# Designing a nanobody against a RelE family toxin

A protein surface crowded with charges poses a chemical problem: each charged group that a binder covers loses water and needs something in return. The site considered here, on a type II toxin-antitoxin system RelE family toxin from Mycobacteriales, mixed aspartates, arginines and lysines with nonpolar side chains across helices, strands and a loop. The binder was a nanobody of 122 residues. All structures and effects described here came from computational prediction, and real binding may differ.

Target sequence: MGLAPDDPRYKIEYERSALAELKRVEPVSQRKAIADAIRDLRFEPRPDGCTKLSGRSGYRIRIGGYRVIYLIDDQADVVTVTMVGNRGAIYKRRN

Starting nanobody: QVQLVESGGGSVQAGGSLRLSCAASGSISRILSMGWYRQAPGKQRELVAAILATGRKIYADFVKGRFTISRDNAKNTVYLQMNSLKPEDTAVYYCKAIEDPGEFSDEYYVYWGQGTQVTVSS

In silico complex, binder last:
Amino acid sequence: MGLAPDDPRYKIEYERSALAELKRVEPVSQRKAIADAIRDLRFEPRPDGCTKLSGRSGYRIRIGGYRVIYLIDDQADVVTVTMVGNRGAIYKRRN
Amino acid sequence: QVQLVESGGGSVQAGGSLRLSCAASGSISRILSMGWYRQAPGKQRELVAAILATGRKIYADFVKGRFTISRDNAKNTVYLQMNSLKPEDTAVYYCKAIEDPGEFSDEYYVYWGQGTQVTVSS
């Protein structure tokens, strides 16, 4: 079954820590850029430039110096954002 | 309540150009996408172009580089520059906007304009 190309298929959910990380991003323009990139995942969760994570489930996209880590559930049509952070923060995480 | 107002339609000779505008009256604070559909008599409404929250653009295959969508984020206004127009581009063009109602909703709201006529003569 095909949706119209501009209809959002997926909903976005956030893990509590990822939402907190997003809300702390400064400046507002950077936070907006990250939020917009997450919203676009509603239409295509595997955009050009996304990276599938090695050795685990999940995907990463880059927005400037920030990374967003997320999971895709194609059966439930849900994208779950699990981490928002700069390159250093992502490097230290232990999923 | 949000209304979409299209302008810029009209009649032109084949090979000509038109620029459509669509302004959202009211507040669409969480726009997921804005764009254009068209409907010729006896045909189904079809996507022409859309622009997503990041500015990523989607074009129908029939556009073939002839049309360009753009957006003024400050005004919640989207534009469609239509060049190299052909008689088969004759249709009513409708603006569409999709709004995200909030972070905790799995719904989205769709808004349509009333349409603007584009007529391309041989």
């Amino acid at each position: 079954m095909g949706l119209a190309p501009d209809d959002p298929r997926y909903k976005i959910e956030y893990e509590r820590s990822a939402l907190a990380e997003l809300k702390r991003v400064e400046p507002v323009s950077q936070r907006k850029a990250i939020a917009d990139a997450i919203r676009d995942l509603r239409f295509e969760p595997r955009p050009d430039g996304c990276t599938k994570l090695s050795g685990r489930s999940g995907y990463r996209i880059r927005i400037g110096g920030y990374r967003v880590i997320y999971l895709i559930d194609d059966q439930a049509d849900v994208v779950t954002v699990t981490m928002v952070g700069n390159r250093g923060a992502i490097y230290k995480r232990r999923n | 309540q949000v209304q979409l107002v299209e302008s810029g339609g009209g009649s032109v000779q084949a090979g000509g150009s038109l620029r459509l505008s669509c302004a959202a009256s009211g507040s669409i604070s969480r726009i997921l996408s804005m764009g254009w559909y068209r409907q010729a008599p006896g045909k189904q409404r079809e996507l022409v172009a859309a622009i997503l929250a990041t500015g990523r653009k989607i074009y129908a295959d029939f556009v073939k580089g002839r049309f360009t969508i753009s957006r003024d984020n400050a005004k919640n206004t989207v534009y469609l520059q239509m060049n190299s127009l052909k008689p088969e581009d004759t249709a009513v063009y409708y603006c569409k906007a999709i709004e995200d109602p909030g972070e905790f909703s799995d719904e989205y709201y769709v808004y349509w304009g009333q349409g603007t006529q584009v007529t391309v003569s041989s």

Residues are numbered sequentially along each chain, without an antibody numbering scheme. Each step changed the template, meaning the best design so far, and was compared with it.

## CDR1 and CDR2 at the target helix

Step 1 made R30K in CDR1, where the binder's arginine lay against the target's R39, positive charge beside positive charge. The change was predicted to be neutral, and the template was kept. Lysine sat against the same arginine, so the swap probably preserved both the contact and the repulsion.

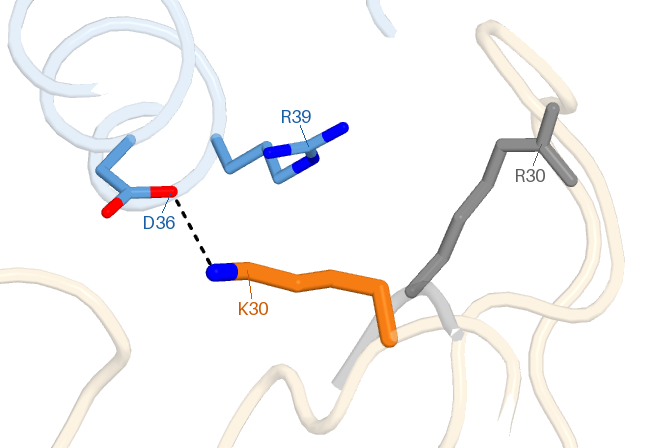
R30K near target D36 and R39, with the old side chain in gray, the new one in orange and target residues in blue. Here and below, any dashes link polar atoms that lie close in one sampled model; a bond that most other predictions lack is treated as absent in the text.

Step 2 combined S33M+A53K+I58R. In CDR1, S33 grazed the target's F43. In CDR2, A53 rested on target D36 and hydrogen bonded through its backbone to target D40, while I58 touched target P5. Predicted binding was much weaker, and the variant could not be placed reliably. Three larger side chains may have crowded the interface, but none could be blamed individually.

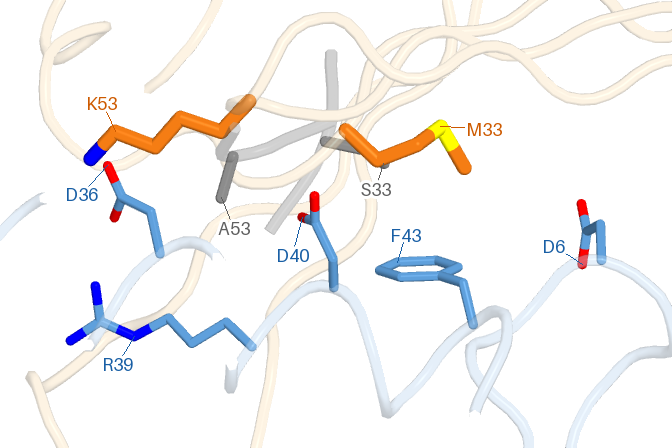
A53K and S33M with target D6, D36, R39, D40 and F43.

In step 3, L52S replaced a CDR2 leucine that lay across the target's D40 and F43. This variant was predicted to bind far more weakly, with no dependable binding geometry. Serine is short and polar, and it presumably could not supply the nonpolar cover that leucine gave the phenylalanine ring.

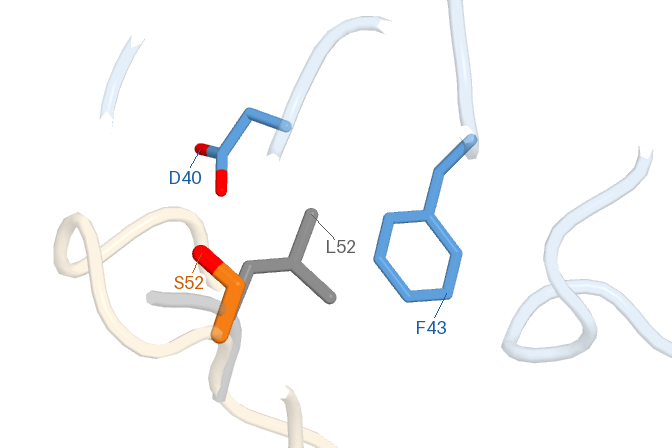
L52S laid onto the earlier design's pose, with target D40 and F43.

Step 4 introduced A53L+I98G+D100L. Besides A53, with its contacts to target D36 and D40, this involved two CDR3 residues: I98, which touched target P8, and D100, which only skimmed target R39 and R42. The combination was predicted to be strongly deleterious, and its position on the target was uncertain. Added bulk at 53 or the loss of the side chain at 98 could have contributed, although the step did not separate the three changes.

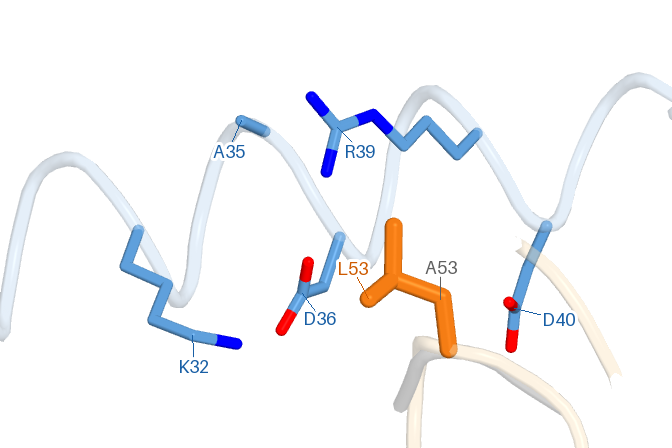
A53L laid onto the earlier design's pose, with target K32, A35, D36, R39 and D40.

Step 5 tested L32V in CDR1, where leucine nestled among the target's R39, R42 and F43. The modelled interaction got weaker, and no trustworthy pose emerged. Valine is shorter and branches next to the backbone, so it may have failed to reach this patch.

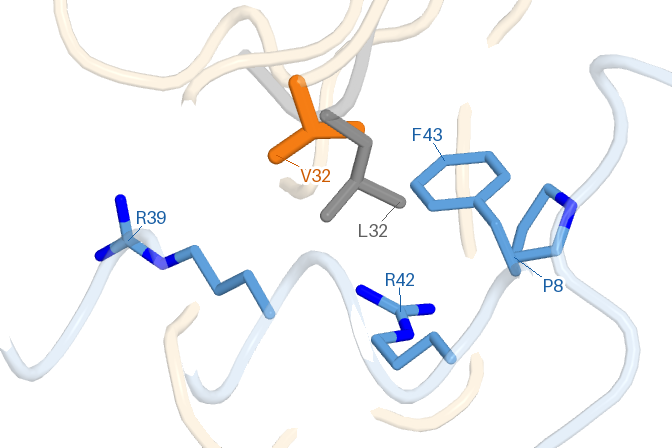
L32V with target P8, R39, R42 and F43.

Step 6 replaced the same leucine, with the same three partners, by an aromatic residue: L32Y. Predicted binding was weaker. The nanobody shifted, and tyrosine retained only the contact with target R39. Binder E103 gained a salt bridge to target R31, but binder L47 and I58 left target P5. Together with valine, this suggested that position 32 needed reach and flexibility more than hydrophobicity alone. The starting design was still the template.

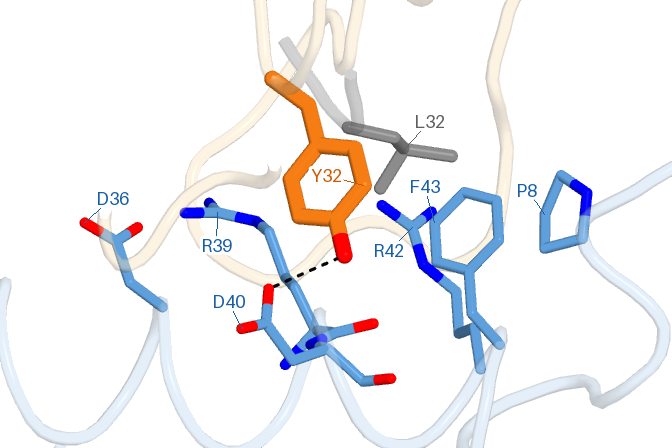
L32Y with target P8, D36, R39, D40, R42 and F43.

## CDR3 and the neighboring loops

Step 7 made D100L alone, replacing the aspartate at the fringe of the target's R39 and R42. The change was predicted to be beneficial and entered the template. Leucine settled against target R39, and binder S105 gained a backbone hydrogen bond to target R42. Arginine has a hydrocarbon stem below its charged tip, and covering that stem was probably worth more than holding an acid nearby without a salt bridge. The result also pointed suspicion in step 4 toward the other two changes.

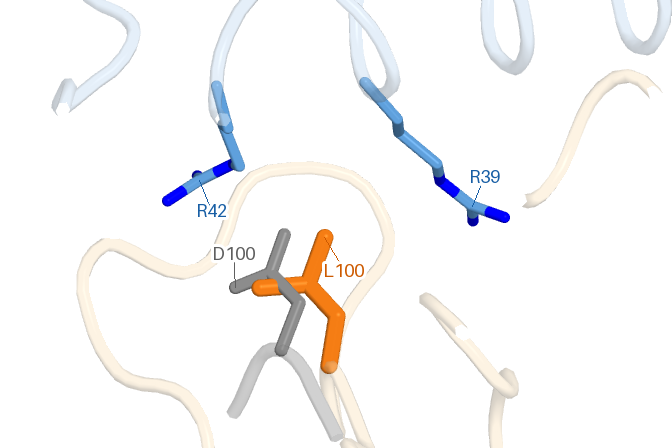
D100L with target R39 and R42.

Step 8 combined S33G+L52D+R56A. S33 lightly touched target F43, L52 covered target D40 and F43, and R56 in CDR2 had marginal contact with target D40 and P47. The modelled interaction became much weaker, and the placement was unreliable. L52D was a plausible cause, since it removed nonpolar cover, as L52S had, and put an acid near the target's aspartate. The other two changes could not be excluded.

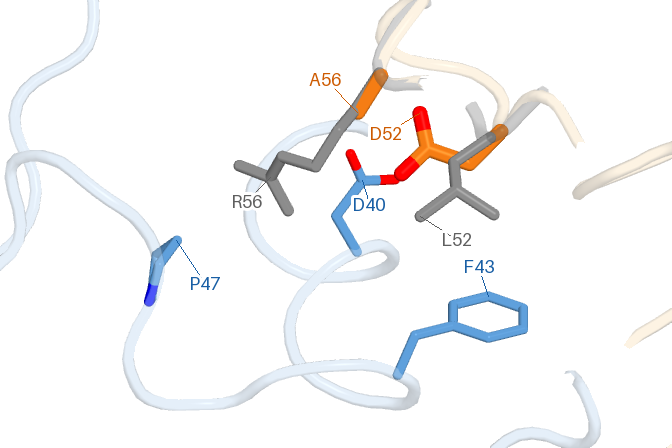
L52D and R56A laid onto the earlier design's pose, with target D40, F43 and P47.

In step 9, E103P replaced a CDR3 glutamate that formed a salt bridge with the target's R39. The variant was predicted to bind more weakly and was set aside. Proline made no lasting contact with the target. It lacks the carboxylate and restricts the backbone, and either property could have mattered.

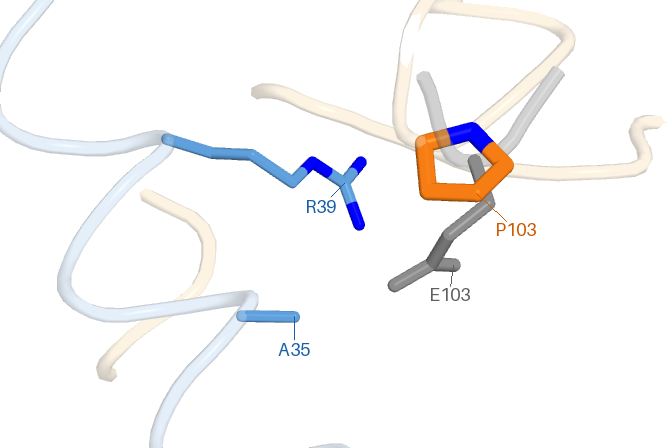
E103P with target A35 and R39.

Step 10 made D106N in CDR3. This aspartate had paired with target K11 in the starting design, but in the current template it only brushed target I12 and R42. Predicted binding was stronger, and the variant became the template. Asparagine lay against target K11, hydrogen bonded to the backbone of target I12 and made a backbone hydrogen bond with target R42. Binder L32 also reached target P8. An amide can donate hydrogen bonds as well as accept them, which likely suited the target's strand better than a carboxylate did.

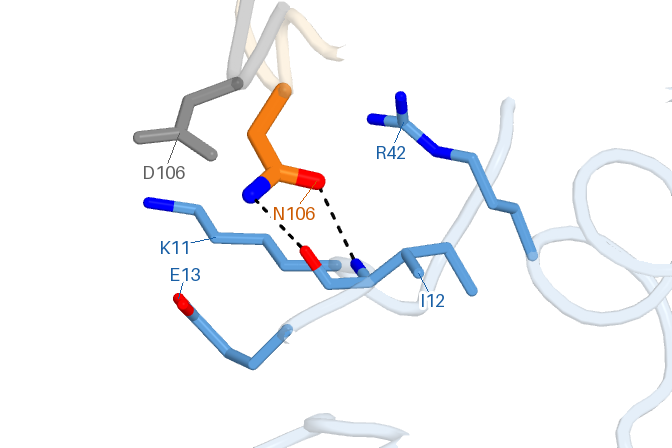
D106N with target K11, I12, E13 and R42.

Step 11 tried E103P on this new template, in which E103 engaged the target's R39 through a backbone hydrogen bond. The change was predicted to be deleterious here too. Proline again found no steady partner, and although binder L100 gained contact with target R42, binder N106 lost its backbone hydrogen bond to that arginine. Since glutamate had interacted differently in the two templates, a distorted loop was a reasonable explanation for both results.

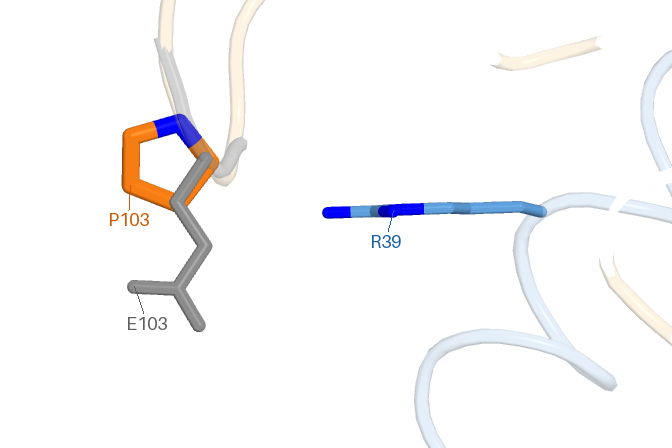
E103P with target R39.

## Contacts with the target's helix and N-terminal loop

Step 12 made T54S in CDR2. Threonine touched the target's D36, A37 and D40, and hydrogen bonded to that last residue through both backbone and side chain. Predicted binding was essentially unchanged, so the template stayed. Serine kept the hydrogen bonds and gave up the contact with target A37, suggesting that threonine's methyl group contributed little.

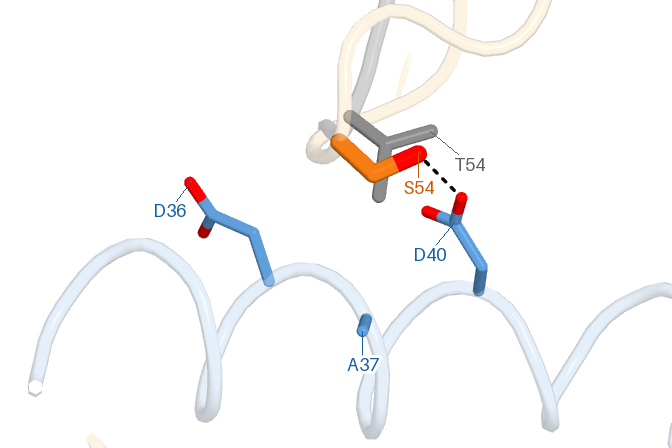
T54S with target D36, A37 and D40.

Step 13 exchanged the same threonine, anchored on target D40, for a much larger residue: T54Y. This change was also predicted to be neutral and was not retained. Tyrosine spread over target A33, D36, A37 and I63, keeping the backbone hydrogen bond to target D40 but losing the side-chain one. The added surface may have offset that loss. All three residues tried here shared the backbone bond.

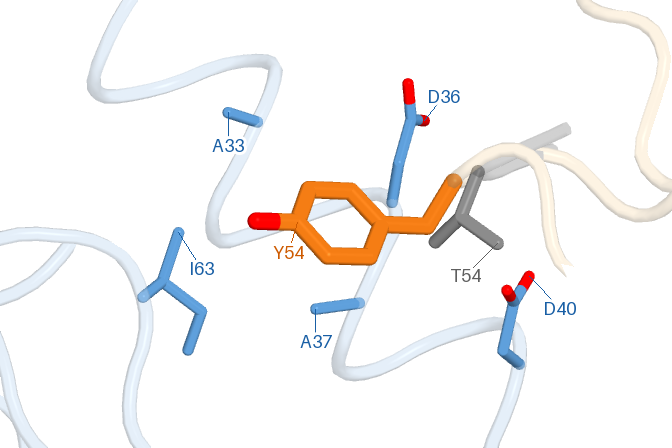
T54Y with target A33, D36, A37, D40 and I63.

In step 14, Y108T replaced a CDR3 tyrosine that rested on the target's P8. The modelled interaction stayed about as strong, and the template kept its tyrosine. Threonine made only a glancing contact with target R42. Binder N106 gained contact with target I12, while binder S105 lost its backbone bond to target R42. The ring's contact with proline was apparently dispensable, or was compensated by these adjustments.

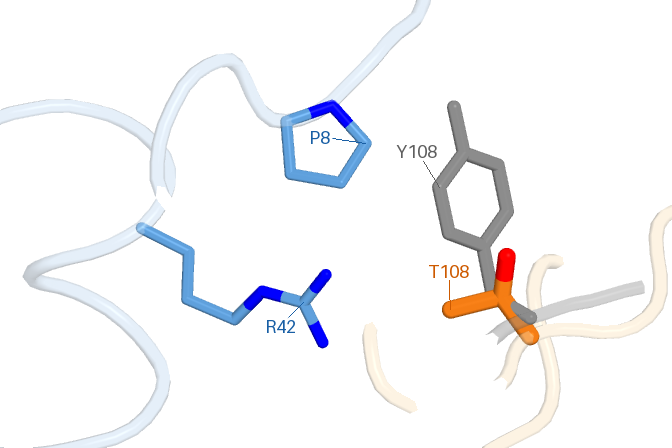
Y108T with target P8 and R42.

## Around the target's R39 and D40

Step 15 made L100W, enlarging the CDR3 leucine that lay along the target's R39. The variant was predicted to bind much more weakly and was dropped. Tryptophan touched target P8, R39, R42 and F43, but binder L32 lost target P8 and F43, and binder S105 lost its backbone bond to target R42. The indole seemed to compete with a neighbor for the same patch, so its broader contact came at the expense of the overall fit.

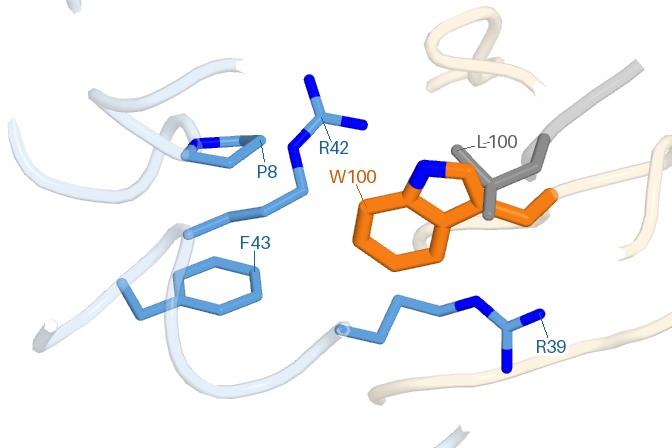
L100W with target P8, R39, R42 and F43.

Step 16 tested L32K, at a leucine then touching the target's P8, R39 and F43. The predicted effect was neutral, leaving the template in place. Lysine kept contact with target F43 and formed a salt bridge with target D40, though it also lay near the like charge of target R39. Binder R56 gained a salt bridge to target E44, while binder A53 lost its hold on target D36 and D40. Gains and losses probably balanced, and lysine's long, flexible chain may have offered a fit that valine and tyrosine could not.

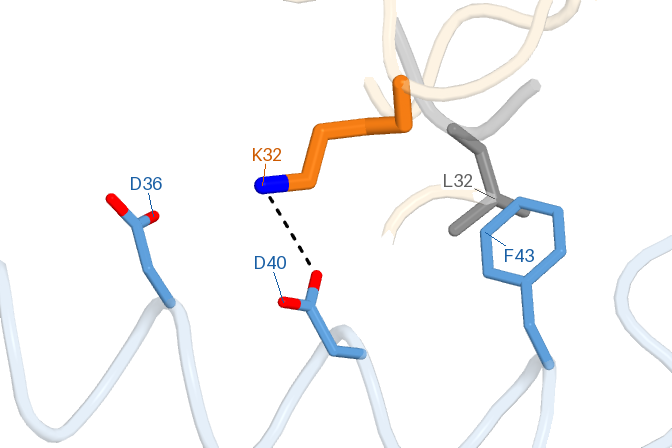
L32K with target D36, D40 and F43, the old binder laid onto the new pose.

Step 17 made A53E, at the alanine that sat on target D36 and bonded through its backbone to target D40. Predicted binding was far weaker, and the variant had no reliable placement. Glutamate would have brought bulk and negative charge between two aspartates. Lysine and leucine here had also appeared in variants with much weaker predicted binding, which was consistent with limited room, although only glutamate was tested alone.

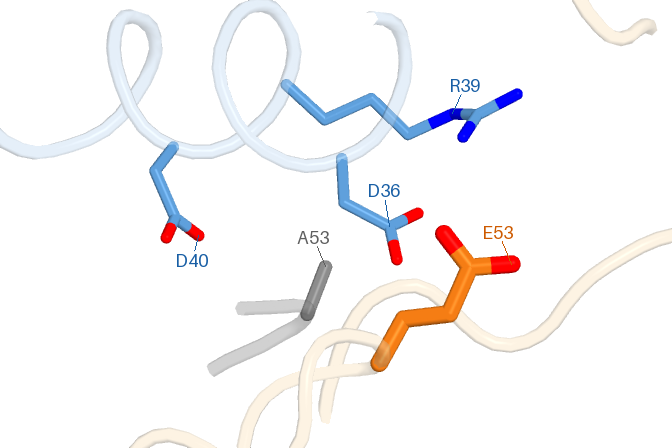
A53E with target D36, R39 and D40.

Step 18 combined I28L+T54S+P101L. Neither I28 in CDR1 nor P101 in CDR3 had a steady target contact, while T54 touched target D36 and A37 and hydrogen bonded to target D40. The modelled interaction got stronger, and all three changes were carried forward. Serine preserved the hydrogen bonds, and neither new leucine contacted the target consistently. Elsewhere, binder A53 gained target R39 and binder I98 gained target P8 and F43, while several contacts faded, including the salt bridge from binder K96 to target D6. T54S alone had been neutral, so an indirect effect on loop shape was plausible, but the contacts did not establish the cause.

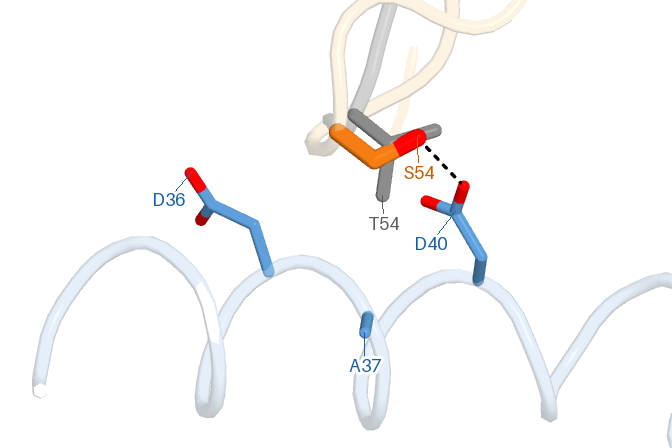
T54S with target D36, A37 and D40.

## The assembled interface

The best design overall carried I28L+T54S+D100L+P101L+D106N. It was predicted to bind far more tightly than the starting nanobody, with a confidently modelled interface.

Final nanobody: QVQLVESGGGSVQAGGSLRLSCAASGSLSRILSMGWYRQAPGKQRELVAAILASGRKIYADFVKGRFTISRDNAKNTVYLQMNSLKPEDTAVYYCKAIELLGEFSNEYYVYWGQGTQVTVSS

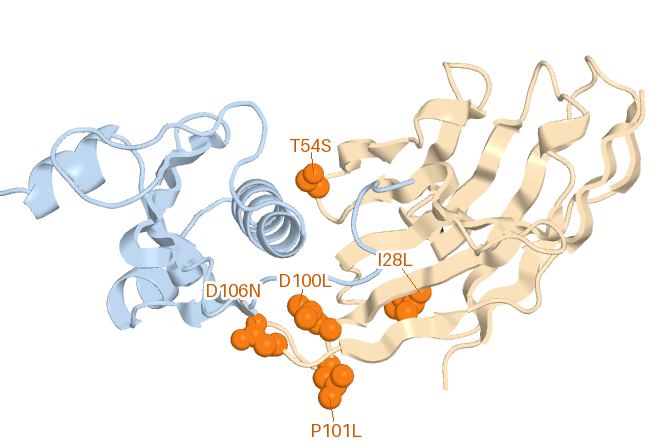
The final complex, with the target in pale blue, the binder in pale orange and side chains that differ from the start as orange spheres.

## What this target wants from a binder

The predictions favored nonpolar cover over the target's F43 and the stems of its R39 and R42. On the binder, that meant leucine at 52, leucine or a similarly flexible chain at 32, and leucine at 100, with I98 bridging target P8 and F43. At the target's D36 and D40, they favored a small residue at binder position 53 and backbone hydrogen bonds from 53 and 54, where serine, threonine and tyrosine were all tolerated.

Along CDR3, the predictions favored asparagine at 106 for the backbone of target I12, and glutamate over proline at 103, facing target R39. In the final model, binder K96 also paired with target D7, and binder F104 lay against target Y14, L19 and K23, though neither position was varied.

The predictions argued against a short polar residue at binder position 52, an acid and probably any bulk at 53, valine or tyrosine at 32, and tryptophan at 100. Despite the site's many charges, they favored well-fitted leucines and well-placed hydrogen bonds over acids that merely lay near a basic residue.